The target was Selenoprotein W-related protein: MHVDIEYCVPCGLRDHAIDLQTALLDEYGRDLDGVRLTPDHGGVFRVAADGETVWDKDEEGSIDVDAIVSRIGE

The starting design was an antibody Fv, numbered sequentially along each chain: VH: QVQLVQSGAEVKKPGSSVKVSCKASGGTVNNALVSWVRQAPGQGLEYLGYIFQLDDFINYNEKFKGRVTITADKSTSTAYMELSSLRSEDTAVYYCARGGDDGGSYHIPMGVWGQGTMVTVSS VL: DVVMTQSPLSLPVTLGQPASISCRSSQSVQDILGNNLLNWFQQRPGQSPRRLIYKASNRDSGVPDRFSGSGSGTDFTLKISRVEAEDVGVYYCMQYLHLPFTFGQGTKLEIK

The two are predicted to dock like this:
């Protein structure tokens, strides 16, 4: 499974993306093929697993690292 | 405290290029947004683009796409902006501005400004 | 591009009196954390711009407390509670949620 985290740089979401990356690696480790960080703009915070969006901040209302980690494991 | 020192004034002919440098002292250029802004004589401020080197992320204002190149050199703590195919309407003061340090985070743009570089384009 | 519209463009003020500058964006500049990605800058005659306010309402270090920013979404205001002689210059708002970053036209503050 490849995880992609797209985040808004001017929004200061880089730290949230790094925290999520760390949490995914801590929970799943080598069961992941990688966790990619993709800088972007416009308020985005989006998490995809193998190209399929599993979390989008615009739809979910807030960034909840533990909830995202649990959803990836589903 | 970070200070930004820019290269000196330039007089250029139409069709040539100019490369302005922006050196950070008391800090680096790679861990904050470094933005480029110009101001034509008697006019307002105009955004050219920014670089955030830690994320290898560069944005260019589409108005200048193809003519503006923004780079940074971590080893010298220097950012650069090059404008090609110069025209008389490119006559302006060119500023670099770095995020961070003075009450803001690295991602909050234009917290510290360079002194400006006057670029005059005339035949 | 997001259009930033300042009002007024020329602001003559008597020393010691308040001043207020409006900035309106054509799109919301509020991010998903509720922060308004709008900065205010002051440019004194012959000088580089200086950031006064970041994220709509936070004063930068060293900025006098007579400066304050307020607003949300698309409507923002910079206030100077008592104008001093050194406040002469041009004031710009800028949004940075959307690319490209865009500035307002500037408001020239003068002592009358």
């Amino acid at each position: 499974m490849h995880v992609d985290i797209e985040y808004c740089v001017p929004c200061g979401l880089r730290d949230h993306a790094i925290d999520l990356q760390t949490a995914l690696l801590d929970e799943y480790g080598r069961d992941l093929d990688g966790v990619r960080l993709t800088p972007d703009h416009g308020g985005v915070f989006r998490v995809a697993a193998d190209g399929e969006t599993v979390w989008d901040k615009d739809e979910e209302g807030s960034i909840d690292v533990d909830a995202i980690v649990s959803r990836i494991g589903e | 405290q970070v200070q930004l020192v820019q290269s000196g004034a330039e007089v250029k002919k139409p069709g040539s290029s100019v490369k302005v440098s922006c050196k950070a002292s008391g800090g680096t250029v790679n861990n904050a947004l470094v933005s480029w802004v110009r101001q034509a004589p008697g006019q307002g401020l105009e955004y050219l683009g920014y670089i955030f080197q830690l994320d290898d992320f560069i944005n260019y204002n589409e108005k200048f796409k193809g003519r503006v190149t923004i780079t940074a050199d971590k080893s010298t703590s220097t950012a650069y902006m090059e404008l090609s195919s110069l025209r008389s309407e490119d006559t302006a003061v060119y500023y670099c501005a770095r995020g961070g340090d003075d009450g803001g985070s690295y991602h909050i743009p234009m917290g510290v400004w360079g002194q400006g570089t006057m670029v005059t384009v005339s035949s | 591009d997001v259009v930033m519209t300042q009002s007024p463009l020329s602001l003559p003020v008597t020393l010691g009196q308040p001043a207020s500058i409006s900035c309106r964006s054509s799109q919301s500049v509020q991010d998903i954390l509720g922060n308004n990605l709008l900065n205010w800058f002051q440019q004194r005659p012959g000088q580089s711009p200086r950031r006064l306010i970041y994220k709509a309402s936070n004063r930068d270090s060293g900025v006098p407390d007579r400066f304050s920013g307020s607003g949300s979404g698309t409507d923002f205001t910079l206030k100077i509670s008592r104008v001093e002689a050194e406040d002469v210059g041009v004031y710009y708002c800028m949004q940075y949620l959307h690319l490209p970053f865009t500035f307002g036209q500037g408001t020239k503050l003068e002592i009358k």

All structures and effects on binding described here were computed, and none was measured in an experiment.

The first candidate, heavy-chain Y106->E, was predicted to be harmless but brought no gain. In CDR-H3, the tyrosine had rested against target R14. Glutamate could in principle have paired with that arginine, but it made no lasting target contact, and heavy-chain F57 and H107 lost their packing with target D40 and P10, respectively. The ring therefore seemed dispensable. The starting design remained the current lead.

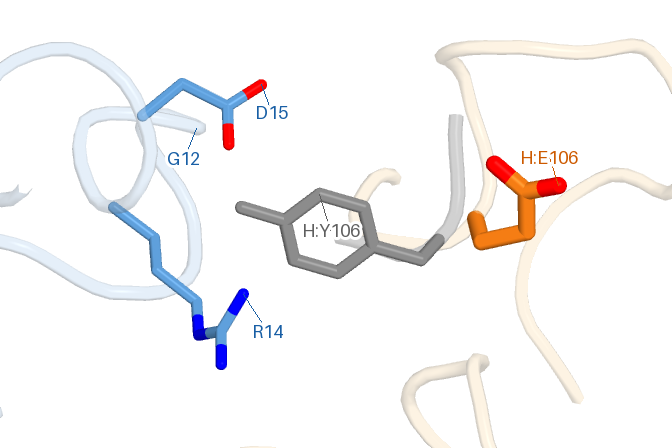
Heavy-chain Y106->E is shown near target G12, R14 and D15, with the old side chain in gray, the new one in orange and target residues in blue. The close-ups each come from a single predicted structure, whose polar contacts are dashed; the text follows the consensus of the predictions, so the two can differ.

With light-chain I32->S, the modelled interaction got much stronger, and this candidate became the current lead. The CDR-L1 isoleucine had lain against target L13, K57 and I63. Serine instead hydrogen-bonded to target K57, including its backbone, and to D58, against which it also packed. Light-chain L33 shifted from target L13 to K57 and S62, while heavy-chain L33 gained contact with target P10. A small polar residue may have suited this charged patch better, through either its hydroxyl or its reduced bulk.

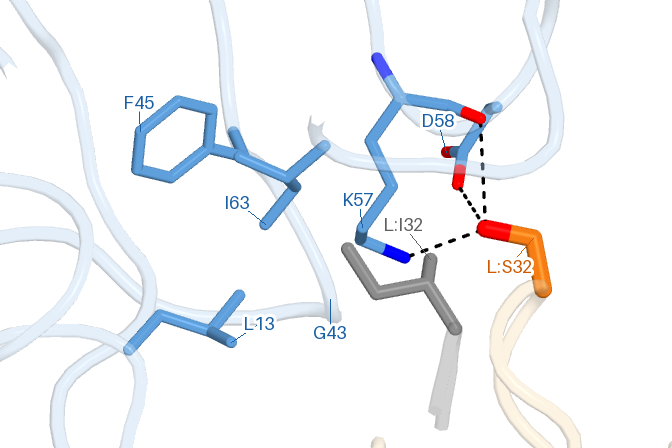
Light-chain I32->S is shown with target L13, K57, D58 and I63.

Heavy-chain F52->Y ranked worse than the current lead and was set aside. Either ring at this CDR-H2 position lay against target V9 and R14, so the contacts did not explain the difference. One possibility was the cost of burying a hydroxyl without a hydrogen-bond partner.

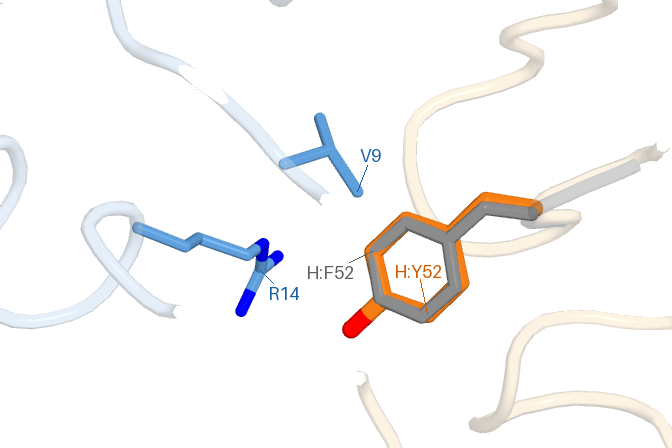
Heavy-chain F52->Y appears beside target V9 and R14.

Light-chain S32->W was predicted to impair binding severely, so serine stayed. The replacement removed the hydroxyl from a residue that had hydrogen-bonded to target K57 and D58, and the candidate could not be placed reliably on the target. The large indole probably lacked room at a position where isoleucine had also fared poorly.

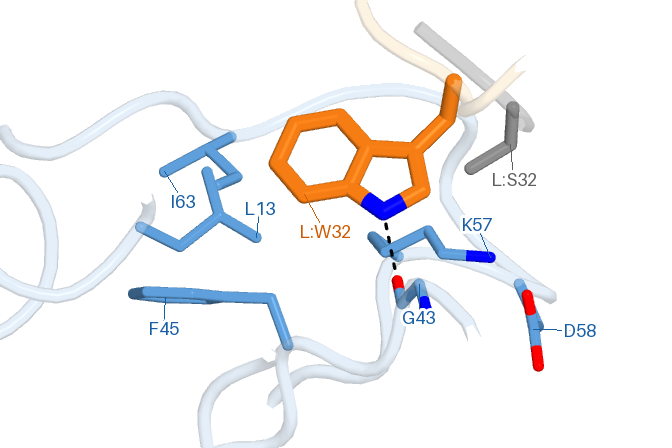
Light-chain S32->W is drawn among target L13, K57, D58 and I63.

Heavy-chain D55->M gave a large predicted loss and was dropped. This CDR-H2 aspartate had formed a salt bridge with target R14 and a hydrogen bond with Y7, while fitting against R14 and P39. No trustworthy arrangement of the complex emerged with methionine. A carboxylate can both pair with arginine and accept a hydrogen bond from tyrosine, and an uncharged thioether was presumably a poor substitute.

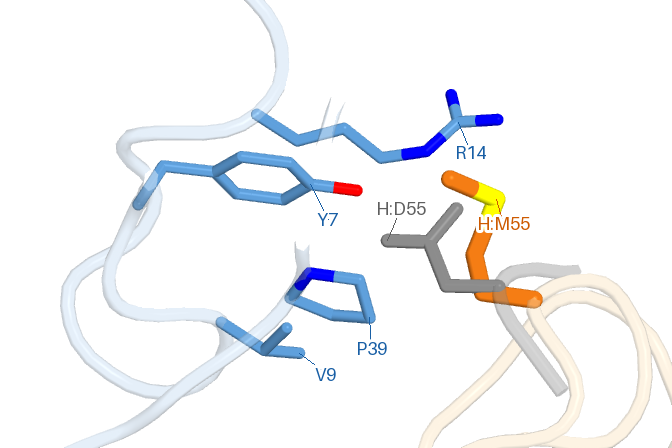
Heavy-chain D55->M is laid onto the earlier design's pose, with target Y7, V9, R14 and P39.

The modelled interaction got much weaker with light-chain L37->V, which was not kept. Leucine had reached from CDR-L1 to target C11, whereas valine held no stable target contact, and heavy-chain H107 lost its packing on target P10. Since both residues are hydrophobic, valine's shorter, beta-branched shape was the likely problem.

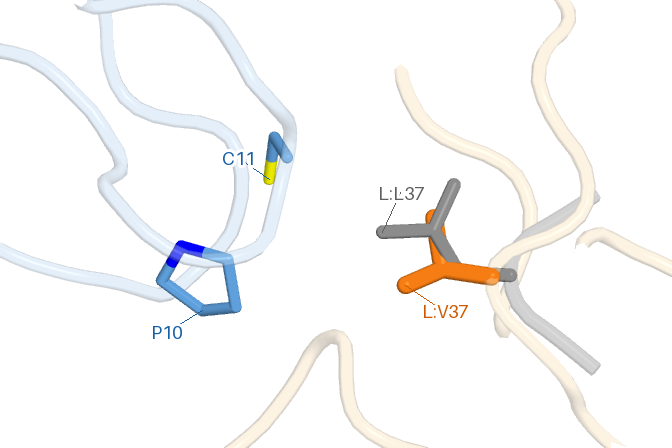
Light-chain L37->V is shown next to target P10 and C11.

Light-chain L33->I ranked far worse, and leucine was retained. It had sat against target K57 and S62, while isoleucine only grazed K57 and G61. The two side chains are isomers, so the result suggested a need for a particular shape: branching next to the backbone may have prevented a close fit.

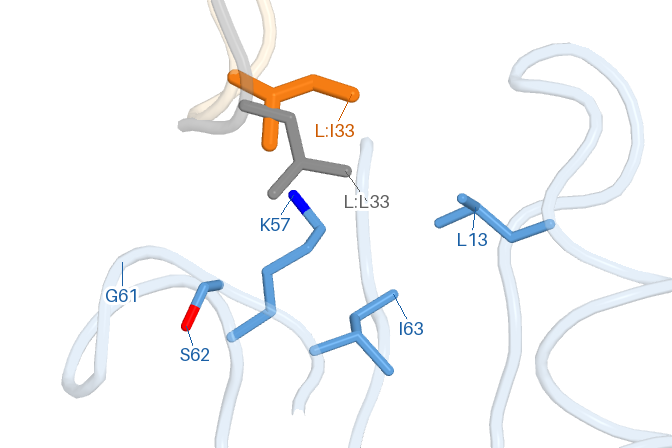
Light-chain L33->I appears with target K57, G61, S62 and I63.

Light-chain L37->N was predicted to be very harmful and was discarded. Where leucine had touched target C11, the contacts of asparagine were unknown because the modelled complex was too uncertain. Asparagine resembles leucine in outline but ends in a polar amide, which suggested that this site needed nonpolar surface as well as reach.

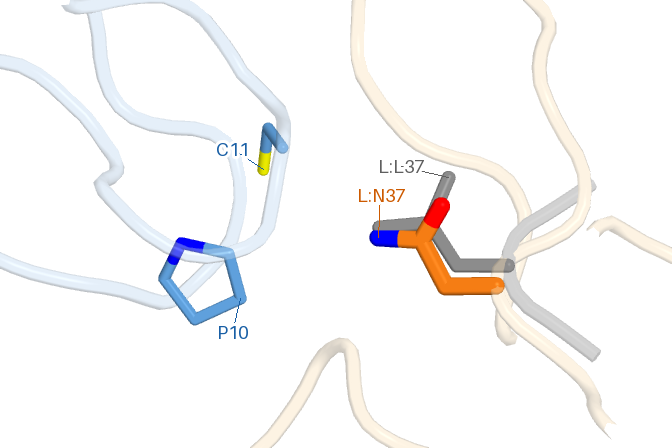
Light-chain L37->N is drawn beside target P10 and C11.

Light-chain S32->G left predicted binding about the same, and the current lead kept its serine. Glycine gave up the hydrogen bonds to target K57 and D58 and merely brushed K57 and G61. Heavy-chain L33 lost contact with target P10, and light-chain L33 with target S62, although light-chain D31 gained a backbone hydrogen bond with target K57. That bond may have compensated in part. Even so, glycine's showing suggested that serine's advantage over isoleucine came mostly from being small.

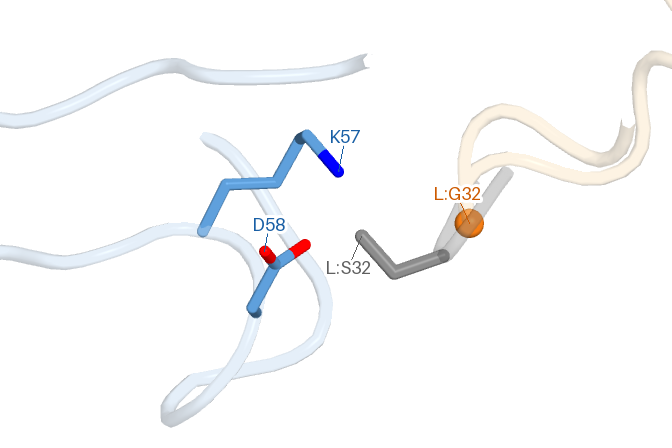
Light-chain S32->G is shown with target K57 and D58.

Light-chain L99->V was predicted to improve binding and joined light-chain S32 in the current lead. Both leucine and valine at this CDR-L3 position leaned on target H41, in a loop. The smaller side chain may have fitted the histidine more comfortably, but the unchanged contacts offered no clear explanation.

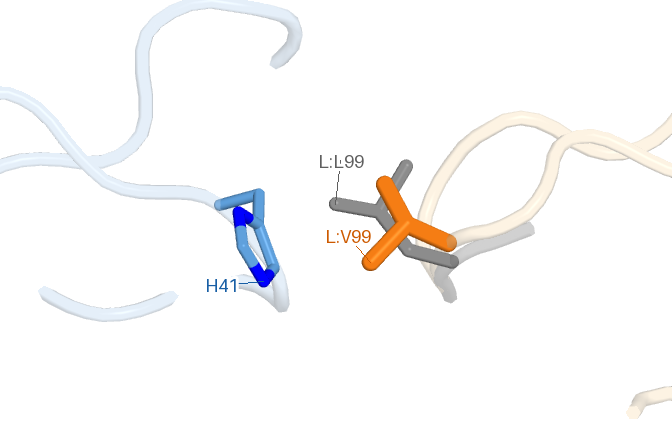
Light-chain L99->V appears next to target H41.

Light-chain L33->Y produced a predicted loss and was not carried forward. Tyrosine kept leucine's contacts with target K57 and S62, added L13 and I63, and hydrogen-bonded to the I63 backbone. Heavy-chain Y50 and F57 also engaged target H41. However, packing was lost between heavy-chain L33 and target P10, and between light-chain S32 and target D58. Those losses, or the cost of burying the hydroxyl, may have outweighed the broader contact.

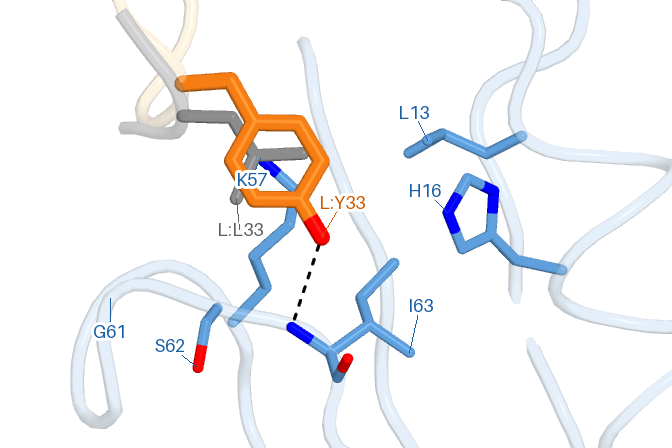
Light-chain L33->Y is drawn among target L13, K57, S62 and I63.

Light-chain L37->F ranked better and was added to the current lead. Like leucine, phenylalanine rested on target C11, and a salt bridge also appeared between light-chain D31 and target K57. The larger nonpolar ring may have filled the space more fully and helped position CDR-L1. That reading agreed with the predicted losses for short valine and polar asparagine.

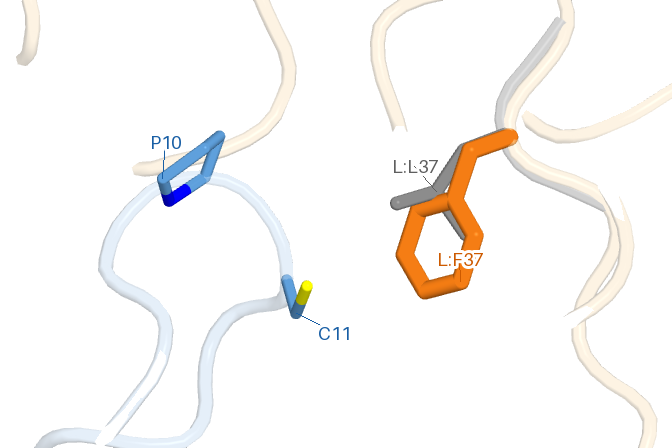
Light-chain L37->F is shown alongside target P10 and C11.

Heavy-chain D55->E was predicted to impair binding greatly, so aspartate stayed. The candidate had no dependable placement in which to check the former bonds to target Y7 and R14. Glutamate preserves the charge and adds only a methylene, which suggested that the carboxylate's exact position mattered along with its charge.

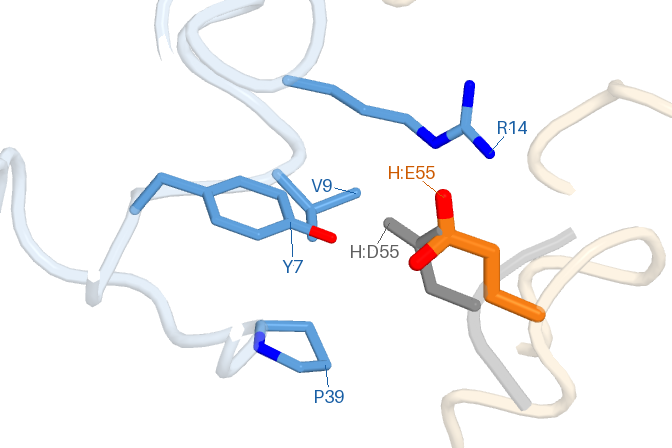
Heavy-chain D55->E is overlaid on the earlier design's pose, near target Y7, V9, R14 and P39.

Heavy-chain D55->W ranked far below the current lead and was rejected. Its arrangement on the target was also unresolved. Tryptophan could not reproduce the salt bridge to target R14 and was probably too bulky for the space by Y7 and P39. Together, the replacements here pointed to a need for a short acidic side chain.

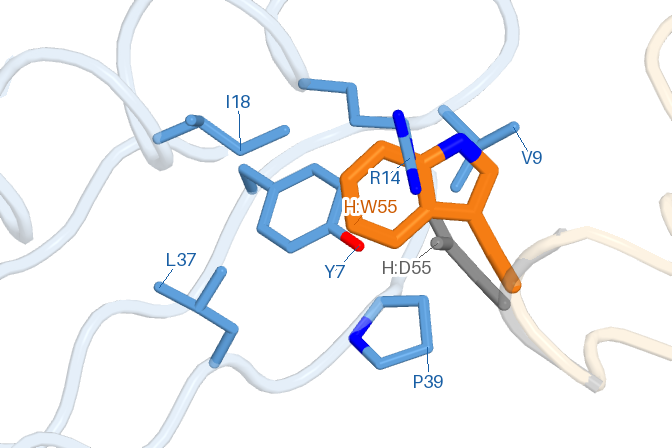
Heavy-chain D55->W is placed on the earlier design's pose, among target Y7, R14, I18, L37 and P39.

Heavy-chain N59->T was predicted to be neutral, leaving the current lead unchanged. The CDR-H2 asparagine had made only glancing contact with target H41, and threonine made none that persisted. This position appeared to lie at the fringe of the interface, with little to lose.

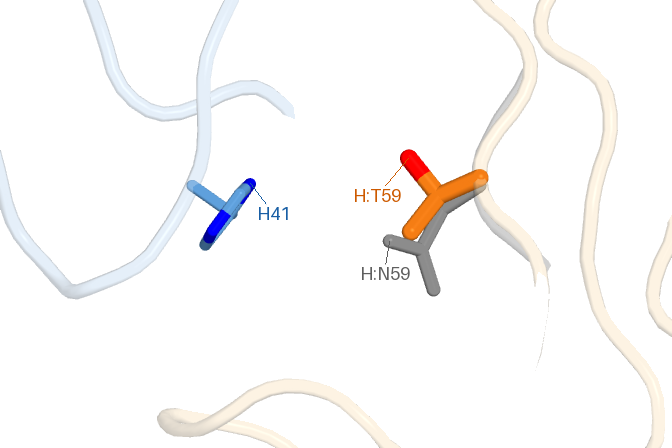
Heavy-chain N59->T appears near target H41.

With light-chain D31->Q, the modelled interaction became far weaker, and aspartate was kept. Its salt bridge to target K57 gave way to faint contacts between glutamine and target C11, L13 and K57. Neighboring light-chain S32 also lost its hydrogen bond to the target K57 backbone and its packing on D58. The negative charge probably both engaged the lysine and held this stretch of CDR-L1 in place.

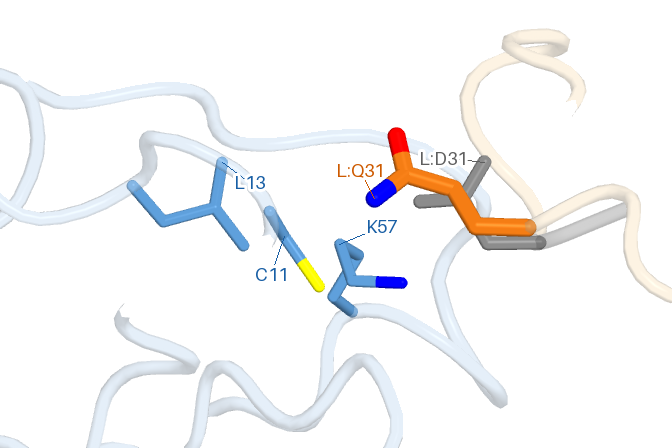
Light-chain D31->Q is drawn with target C11, L13 and K57.

Light-chain L33->F ranked about level with the current lead and was not adopted. Phenylalanine extended leucine's contacts with target K57 and S62 to G61 and I63, and heavy-chain Y50 and F57 picked up target H41. In exchange, heavy-chain L33 and F57 let go of target P10 and D40, respectively, and light-chain S32 lost its bond to the target K57 backbone. These changes apparently cancelled out. A ring was thus tolerated, hinting that tyrosine's hydroxyl had been the liability, although tyrosine was tried on an earlier lead.

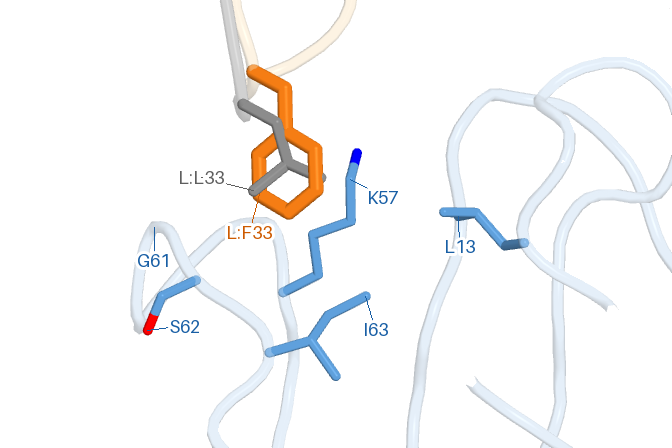
Light-chain L33->F is shown beside target K57, G61, S62 and I63.

Heavy-chain H107->F made essentially no difference to predicted binding, and histidine stayed. It had covered target P10, C11 and G12 from CDR-H3. Phenylalanine retained P10 and G12 but not C11, while heavy-chain Y50 gained contact with target P10. A flat ring seemed sufficient here, even without histidine's polar nitrogens.

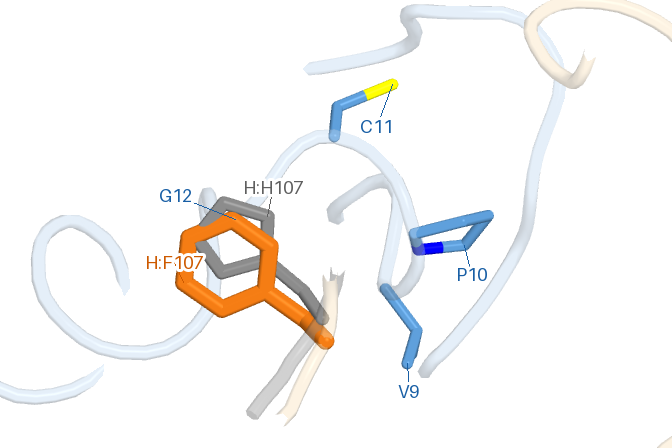
Heavy-chain H107->F appears with target V9, P10, C11 and G12.

The best design overall carried light-chain I32->S + L37->F + L99->V and was predicted to bind far better than the start: VH: QVQLVQSGAEVKKPGSSVKVSCKASGGTVNNALVSWVRQAPGQGLEYLGYIFQLDDFINYNEKFKGRVTITADKSTSTAYMELSSLRSEDTAVYYCARGGDDGGSYHIPMGVWGQGTMVTVSS VL: DVVMTQSPLSLPVTLGQPASISCRSSQSVQDSLGNNFLNWFQQRPGQSPRRLIYKASNRDSGVPDRFSGSGSGTDFTLKISRVEAEDVGVYYCMQYLHVPFTFGQGTKLEIK

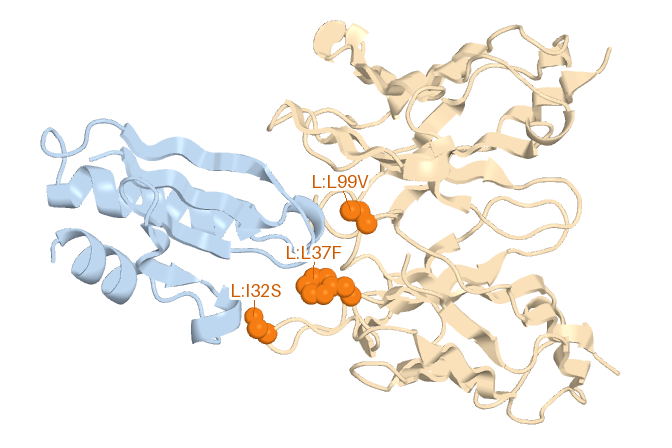
The whole final complex is shown with the target in pale blue, the binder in pale orange and the side chains that differ from the start as orange spheres.

For this target, the predictions favored acidic anchors facing its basic residues. Heavy-chain D55 paired with target R14 and hydrogen-bonded to Y7, and even glutamate could not stand in for it. Light-chain D31 paired with target K57, where neutral glutamine was a poor substitute. Beside it, light-chain position 32 called for a small residue, serine or glycine, and position 33 for leucine or phenylalanine.

Around target V9, P10 and C11, the favored surface was largely aromatic and nonpolar: heavy-chain L33, F52, F57 and H107, with light-chain F37, Y96 and F101. Light-chain position 37 did best with phenylalanine, and position 99 preferred valine to leucine against target H41. Light-chain L97 added a backbone hydrogen bond to target G42, though it and several packing residues were never varied. Heavy-chain positions 59, 106 and 107 each tolerated the replacement tried.

The predictions argued against altering either aspartate anchor, placing bulk at light-chain 32, using a short or polar residue at light-chain 37, putting isoleucine or tyrosine at light-chain 33, or adding a hydroxyl to heavy-chain F52. Overall, they favored well-placed charges and closely fitting shapes over simply touching more of the target.